Designing an antibody Fv against a Pedobacter cold shock protein of the CspA family

Target: MNEYREGKVVELNPETGFGLIIDQNGQDIYFLLSEVSGLISVDSLVNFDIIKVDQGLMAINISLLL

Starting heavy (HC) and light (LC) chains, each numbered sequentially: VH: EVQLQESGAELVRPGTSVKMSCKAAGYTFTKHRMGWVKQRPGHGLEWIGDINPSSGSTNYNEKFKGKATLTADTSSSTAYMQLSSLTSEDSALYYCARDAPAFYSALDYWGQGTLVTVSA VL: DIVMTQSPASLSASVGETVTITCRASENVFFELTWYQQKQGKSPQLLVYNADDLAEGVPSRFSGSGSGTQFSLKINSLQPEDFGSYYCQHKYSLPFTFGTGTKLEIK

Modelled complex:
């Protein structure tokens, strides 16, 4: 079962292909811009899952909170 | 190389306040939260809270709300913790510890600790 | 608060032995579990993050395992520098509590 989180997008970096979310605990989580569902921008509130990858933890299944 | 240099030991009286510092070097200070941890003999490690230096946003362990105040000065790359209304229960070694990069859930570098001794 | 309980609280072992230390969380913390080593008179140091990933420079005789509520730290072929205290910590939800600690002493 994947770890579910909610957070706010604080950075979108097209050059690296990563964005950054701060979750409800103040922790930073990277996500791939390609993992976005719907239109997001800096300050968007999102929900997502956390998975463990070779580099560490990463957010996936990112979508806007309703 | 990442280094966290904490301020020197403090000998203080009950009912007063103390403010300790944690100067960061070797990385971009604003890119990492700074955590604070208390250690007393026989009590292990207790997480106090953390601060995001760029925004000033804080998280506190409820046990330390009203006791600890976390601040940061980005111009000097220094994090601060103030302890108020000191009692003998506050006598401990206090560490600052950097939160790891966003890929990790860990405190990856620790200061050497600030010893606070509260005595009448 | 999520309570992190380590066992054993202390143990004695000889150089060359293999030991296992456990950490139990009162609630699911997924992979958000970290192990720290604290040698006598020193600050804690990161040993294992995300339950089973070794930190930079940590010898391969250390290994972490587990997820959810049950975690282990295994130290193969103990060396003199491995004696000290070991703590787990979760960072799943606030507050980010530490385990009760395990003191590893030379026999």
């Amino acid at each position: 079962m994947n770890e579910y989180r909610e957070g706010k997008v604080v950075e979108l970096n097209p050059e690296t292909g990563f964005g950054l979310i701060i979750d409800q605990n103040g922790q930073d989580i990277y996500f791939l811009l390609s993992e976005v569902s719907g239109l997001i921008s800096v300050d968007s509130l999102v929900n997502f899952d956390i998975i463990k990858v070779d580099q560490g933890l990463m957010a996936i299944n990112i979508s806007l909170l309703l | 190389e990442v280094q966290l240099q904490e301020s020197g030991a403090e000998l203080v009286r009950p009912g007063t306040s103390v403010k300790m510092s944690c100067k960061a070097a070797g990385y971009t200070f604003t890119k990492h939260r700074m955590g604070w941890v208390k250690q007393r003999p026989g009590h292990g490690l207790e997480w106090i809270g953390d601060i995001n230096p760029s925004s000033g946003s804080t998280n506190y362990n409820e046990k330390f709300k009203g006791k600890a105040t976390l601040t940061a000065d980005t111009s000097s790359s220094t994090a601060y913790m103030q302890l108020s209304s000191l009692t003998s229960e506050d006598s401990a070694l206090y560490y600052c510890a950097r939160d790891a990069p966003a890929f990790y859930s860990a405190l990856d570098y620790w200061g050497q600790g600030t010893l606070v001794t509260v005595s009448a | 608060d999520i309570v992190m309980t380590q066992s054993p609280a202390s143990l004695s072992a000889s150089v060359g032995e293999t030991v296992t230390i456990t950490c139990r969380a009162s609630e699911n913390v997924f992979f958000e579990l970290t192990w720290y080593q604290q040698k006598q008179g020193k600050s804690p140091q990161l040993l294992v993050y995300n339950a089973d990933d070794l930190a930079e420079g940590v010898p391969s005789r250390f290994s972490g395992s587990g997820s959810g509520t049950q975690f282990s730290l295994k130290i193969n072929s103990l060396q003199p520098e491995d004696f000290g205290s070991y703590y787990c910590q979760h960072k799943y939800s606030l507050p980010f509590t530490f385990g009760t600690g395990t003191k590893l002493e030379i026999k």

All structures here are models, and every effect on binding is a prediction untested by experiment.

Q: HC Arg33 rests against target Gly26, and HC Ala102 against target Asp28, Ile29 and Tyr30. HC Ser105 grazes target Gln27 and Leu57, and LC Ser93 grazes target Asn25. What follows from HC Arg33Gly, Ala102Pro and Ser105Gln with LC Ser93Asn?

A: The variant is predicted to improve binding, and all four mutations are carried forward. HC Pro102 adds target Leu20 to its contacts. HC Gln105 hydrogen-bonds to target Gln27 and the Asp28 backbone and lies against Leu57. HC Gly33 has no stable contact, LC Asn93 still only grazes, and LC Lys91 loses a backbone hydrogen bond to target Gln27. The longer reach of glutamine plausibly helps, but no mutation is isolated.

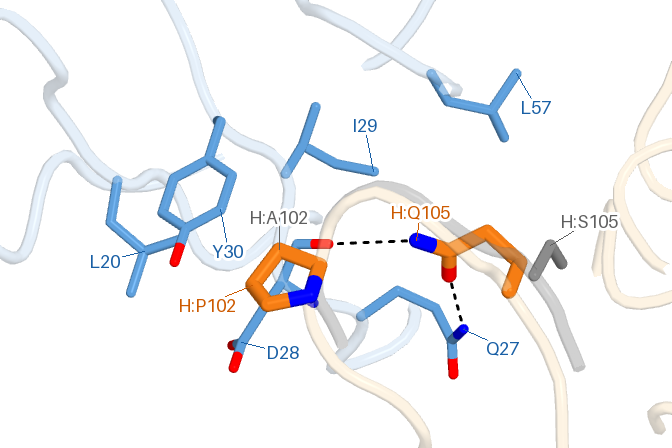
HC Ala102Pro and Ser105Gln near target Leu20, Gln27, Asp28, Tyr30 and Leu57, with old side chains gray, new ones orange and target residues blue. These views use one predicted model apiece and draw its polar contacts as dashes; some don't hold up in repeat predictions, and the text doesn't count them.

Q: LC Phe30 lies against target Asn2 and Glu3. How does LC Phe30Asn fare?

A: It scores far below the best design so far, with no reliable placement on the target. In this setting, the ring's contact may be hard to give up.

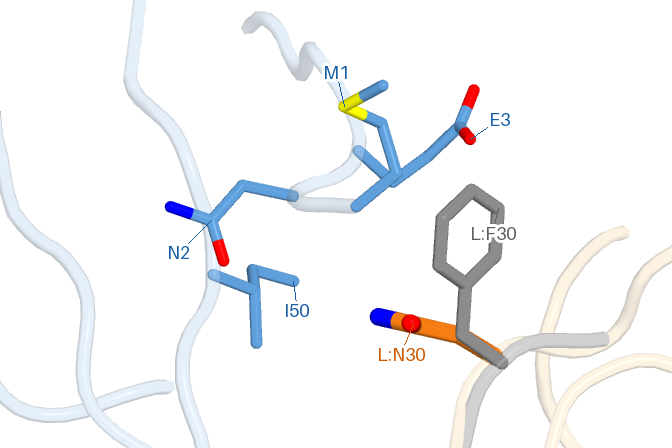
LC Phe30Asn beside target Met1, Asn2, Glu3 and Ile50.

Q: Next to LC Phe30, LC Phe31 touches target Lys52. What about LC Phe30Asp with Phe31Tyr?

A: The pair is predicted to impair binding greatly, and the complex becomes uncertain. Aspartate could repel target Glu3, though either mutation may be responsible.

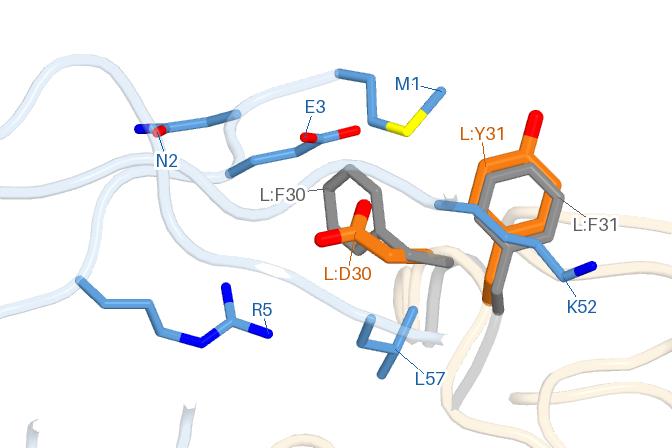
LC Phe30Asp and Phe31Tyr near target Asn2, Glu3, Arg5 and Lys52.

Q: HC Tyr104 only brushes target Gln55. What happens when HC Tyr104Asp joins LC Phe30Val, at the position facing target Asn2 and Glu3?

A: This variant falls far below the best design so far and has no dependable binding mode. Both mutations remove aromatic rings, and their effects cannot be separated.

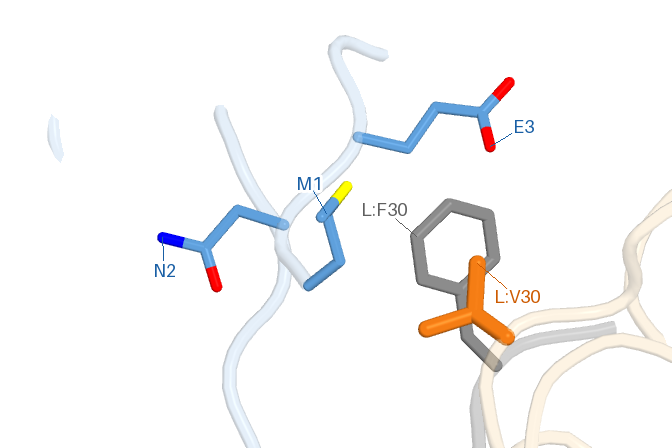
LC Phe30Val beside target Met1, Asn2 and Glu3.

Q: HC Pro102 sits against target Leu20, Asp28, Ile29 and Tyr30. What does HC Pro102Arg do?

A: Predicted binding is greatly impaired, and the Fv has no trustworthy position. Although target Asp28 offers an opposite charge, arginine is probably too long for this spot.

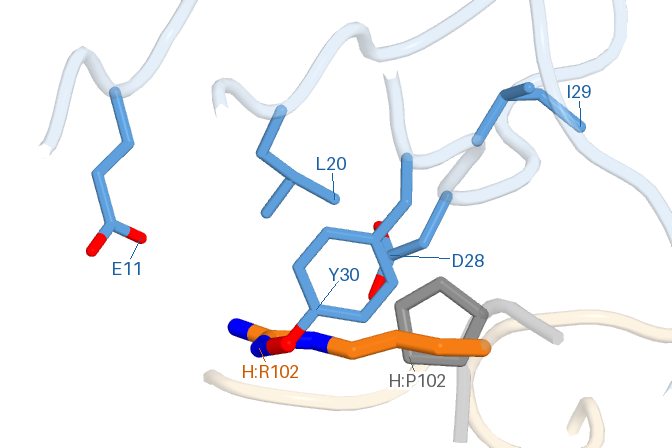
HC Pro102Arg with target Glu11, Leu20, Asp28, Ile29 and Tyr30.

Q: Against the same patch, how does HC Pro102Tyr compare?

A: Tyrosine also scores far below proline, leaving the complex unresolved. Alanine and proline both fit here, which suggests limited room. Proline may also steady the CDR-H3 loop.

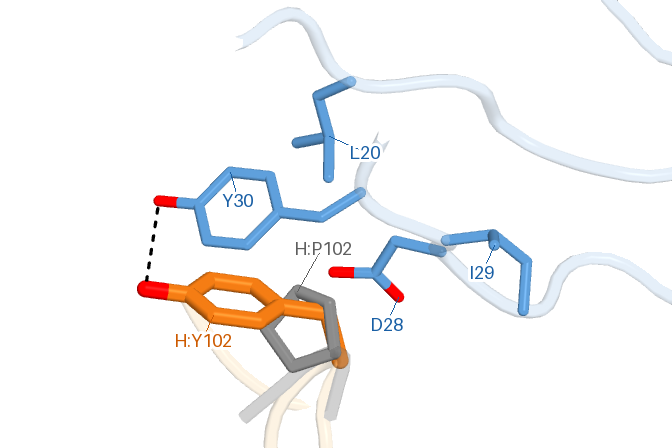
HC Pro102Tyr with target Leu20, Asp28, Ile29 and Tyr30.

Q: HC His32 makes no lasting contact with the target. What is the effect of HC His32Tyr?

A: It is predicted to impair binding severely, and no convincing complex emerges. Contacts do not explain this, though a change in loop shape is possible.

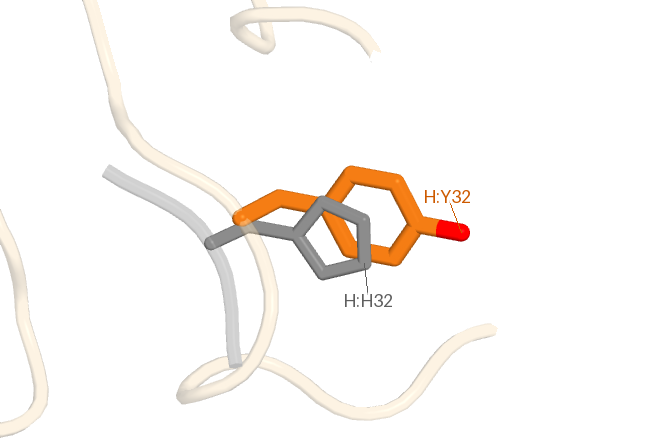
HC His32Tyr, with no target residue near enough to draw.

Q: HC Phe103 nestles among target Phe18, Tyr30, Gln55, Gly56 and Met58, with a backbone-to-backbone hydrogen bond to Leu57. What comes of HC Phe103Met?

A: The variant scores about level with the best design so far and is not kept. Methionine holds the backbone bond and all the packing except that with target Phe18, while LC Asn50 loses its contacts with target Lys52. A flexible hydrophobic side chain seems able to fill most of the ring's space.

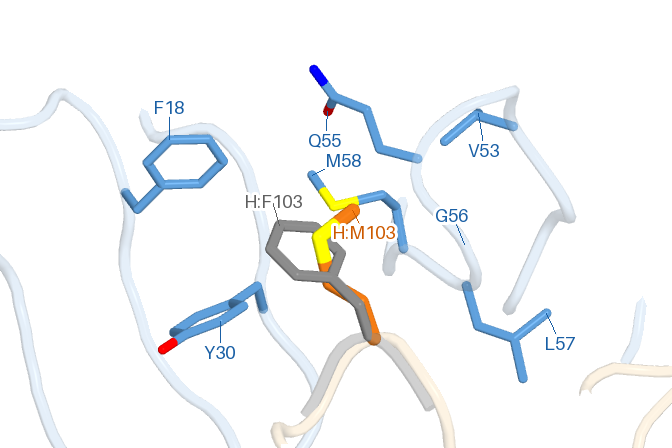
HC Phe103Met among target Phe18, Tyr30, Gln55, Gly56, Leu57 and Met58.

Q: HC Tyr104 has just its light touch on target Gln55. How does HC Tyr104Pro fare?

A: A large loss of binding is predicted, with no settled pose. So slight a contact hardly explains it. Since the variant with aspartate here also scores poorly, tyrosine may support the loop itself.

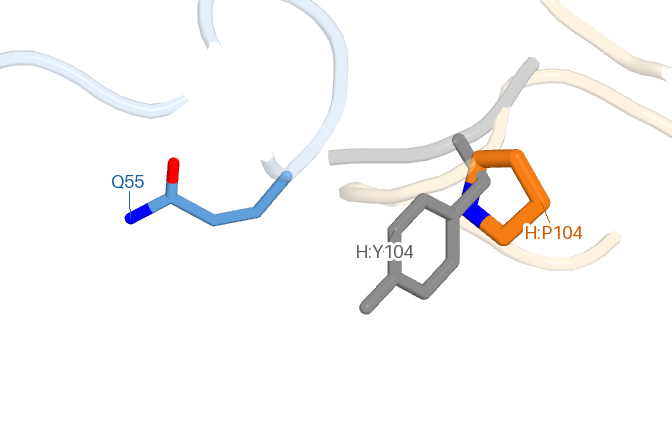
HC Tyr104Pro near target Gln55.

Q: LC Leu94 leans on target Asn25. What does LC Leu94Lys change?

A: Predicted binding is essentially unchanged, so leucine stays. Lysine retains the contact and adds a backbone hydrogen bond to target Asn25. Its hydrocarbon stem probably stands in for leucine.

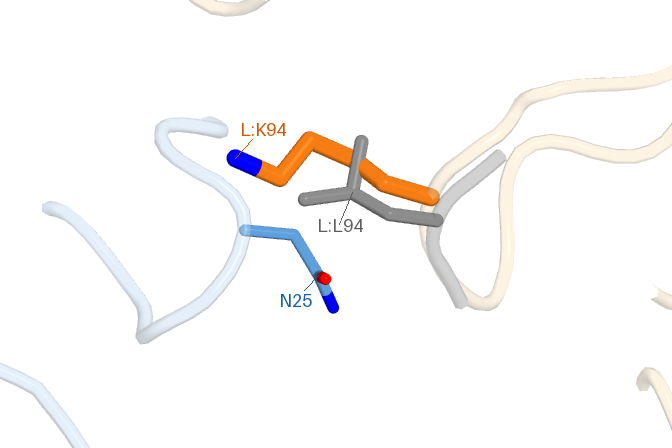
LC Leu94Lys beside target Asn25.

Q: LC Asp53 forms a salt bridge with target Lys52, and LC Phe30 still meets target Asn2 and Glu3. What results from LC Phe30Asn with Asp53Met?

A: Together they score far above the best design so far, and both are carried forward. LC Met53 lies against target Lys52 and Gly56, and LC Asn30 touches target Glu3. LC Phe31 gains target Ile50 and Ile51, LC Asn28 hydrogen-bonds to target Glu3, and LC Glu32 is no longer close to that like charge. HC Pro102 loses target Leu20 and Ile29.

Because LC Phe30Asn alone scores so poorly, methionine evidently makes the difference, either itself or in partnership with asparagine. It may favor a shifted fit with more nonpolar contact, while LC Asp52 still pairs with target Lys52.

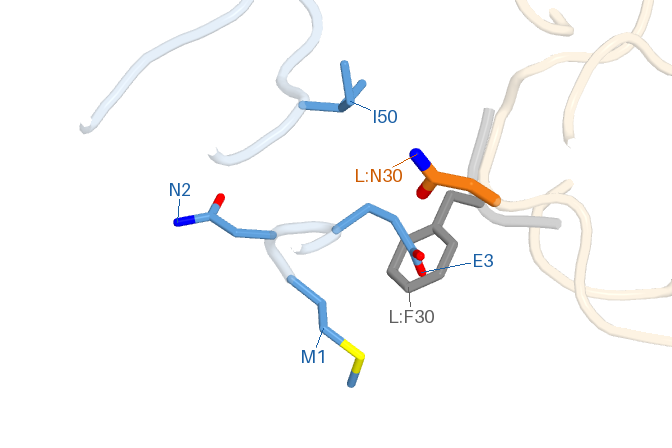
LC Phe30Asn near target Met1, Asn2, Glu3 and Ile50.

Q: HC Phe103 occupies its site by target Phe18 and Tyr30. LC Phe31 covers target Ile50, Ile51, Lys52 and Leu57, LC Asp52 pairs with target Lys52, and LC Tyr92 engages target Glu3, Arg5 and Asn25. What about HC Phe103Leu with LC Phe31Leu, Asp52Lys and Tyr92Leu?

A: The combination is predicted to impair binding greatly and yields no reliable complex. Likely costs include lost aromatic surface and a positive charge facing target Lys52, but none can be singled out.

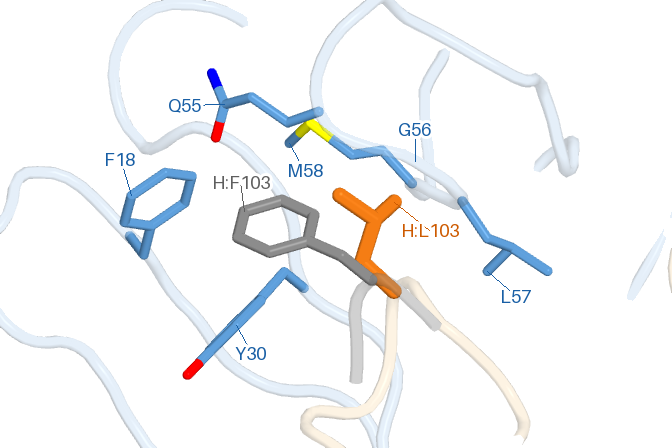
HC Phe103Leu, overlaid on the earlier design's pose, with target Phe18, Tyr30, Leu57 and Met58.

Q: LC Asn93 skims target Asn25, and LC Phe96 rests on target Gln27. How do LC Asn93Ser and Phe96Tyr compare?

A: They score below the best design so far. LC Ser93 packs against target Asn25, and LC Tyr96 trades its Gln27 contact for a hydrogen bond to the target's Gly26 backbone. LC Glu32 gains a hydrogen bond to target Gln27, while LC Asn28 loses its own to target Glu3. The new bonds may not repay the lost contacts.

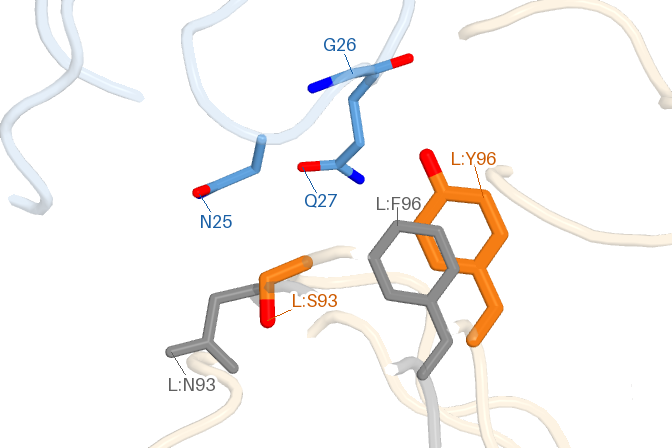
LC Phe96Tyr and Asn93Ser near target Asn25, Gly26 and Gln27.

Q: HC Phe103 reaches target Phe18 and its neighbors, while LC Phe31 spans target Ile50 to Lys52 and Leu57. What follows from HC Phe103Met with LC Phe31Leu?

A: Predicted binding drops sharply. HC Met103 again misses target Phe18, and LC Leu31 keeps only target Lys52. Nearby contacts shift too, with LC Met53 losing target Gly56 and HC Gln105 losing target Leu57. Since methionine was neutral in an earlier design, the loss of the LC Phe31 ring is the likelier cause.

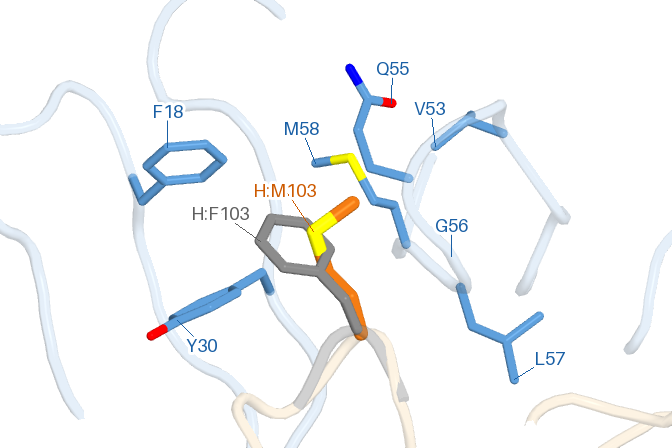
HC Phe103Met with target Phe18, Tyr30, Gln55, Leu57 and Met58.

Q: LC Tyr92 lies against target Glu3 and Arg5, hydrogen-bonds to Glu3, and makes a backbone hydrogen bond with Asn25. What does LC Tyr92Asn do?

A: It is predicted to improve binding and is kept. Asparagine preserves those bonds and adds a backbone hydrogen bond with target Arg5. The side chains of HC Asp50 and LC Lys91 now bond to target Gln27, and LC Glu32 shifts from target Leu57 to Ile50, although LC Asn28 loses its bond to target Glu3. A compact amide may let this polar region settle more closely.

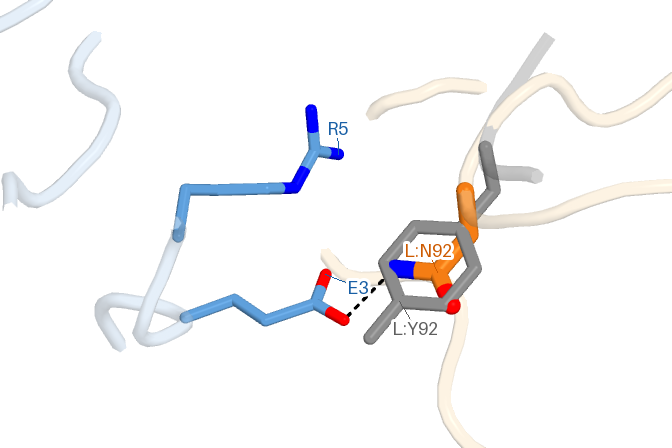
LC Tyr92Asn beside target Glu3 and Arg5.

This variant is the overall best and scores far above the start, with a confidently modeled interface. It carries HC Arg33Gly, Ala102Pro and Ser105Gln, and LC Phe30Asn, Asp53Met, Tyr92Asn and Ser93Asn.

Final sequences: VH: EVQLQESGAELVRPGTSVKMSCKAAGYTFTKHGMGWVKQRPGHGLEWIGDINPSSGSTNYNEKFKGKATLTADTSSSTAYMQLSSLTSEDSALYYCARDAPPFYQALDYWGQGTLVTVSA VL: DIVMTQSPASLSASVGETVTITCRASENVNFELTWYQQKQGKSPQLLVYNADMLAEGVPSRFSGSGSGTQFSLKINSLQPEDFGSYYCQHKNNLPFTFGTGTKLEIK

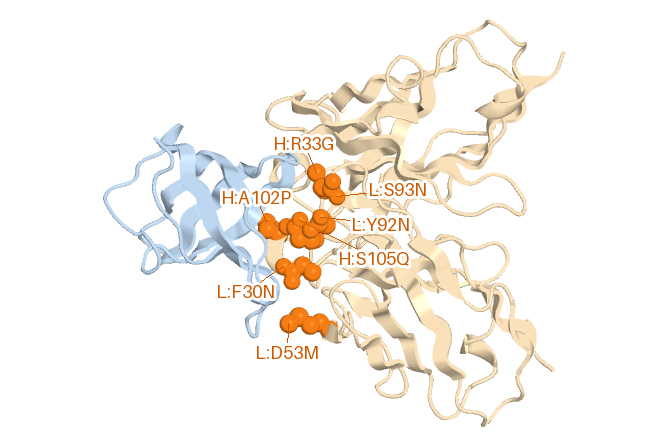
The final complex, with the target pale blue, the binder pale orange and side chains that differ from the start as orange spheres.

The predictions favor hydrophobic cover around the target's Ile50 to Met58 stretch: phenylalanine or, in one setting, methionine at HC 103, phenylalanine at LC 31, and methionine at LC 53 alongside LC Asn30. Target Asp28 and Tyr30 suit a compact residue at HC 102. The polar surface is served by LC Asp52 at target Lys52, LC Glu32 at target Arg5, LC Asn92 at target Glu3, HC Gln105 at the target's Asp28 backbone, and HC Asp50 and LC Lys91 at target Gln27.

The models argue against bulk at HC 102, against replacing LC Phe30 without LC Met53, and against variants that lose LC Phe31 or Phe96. They also favor keeping HC His32 and Tyr104, despite how little either touches the target.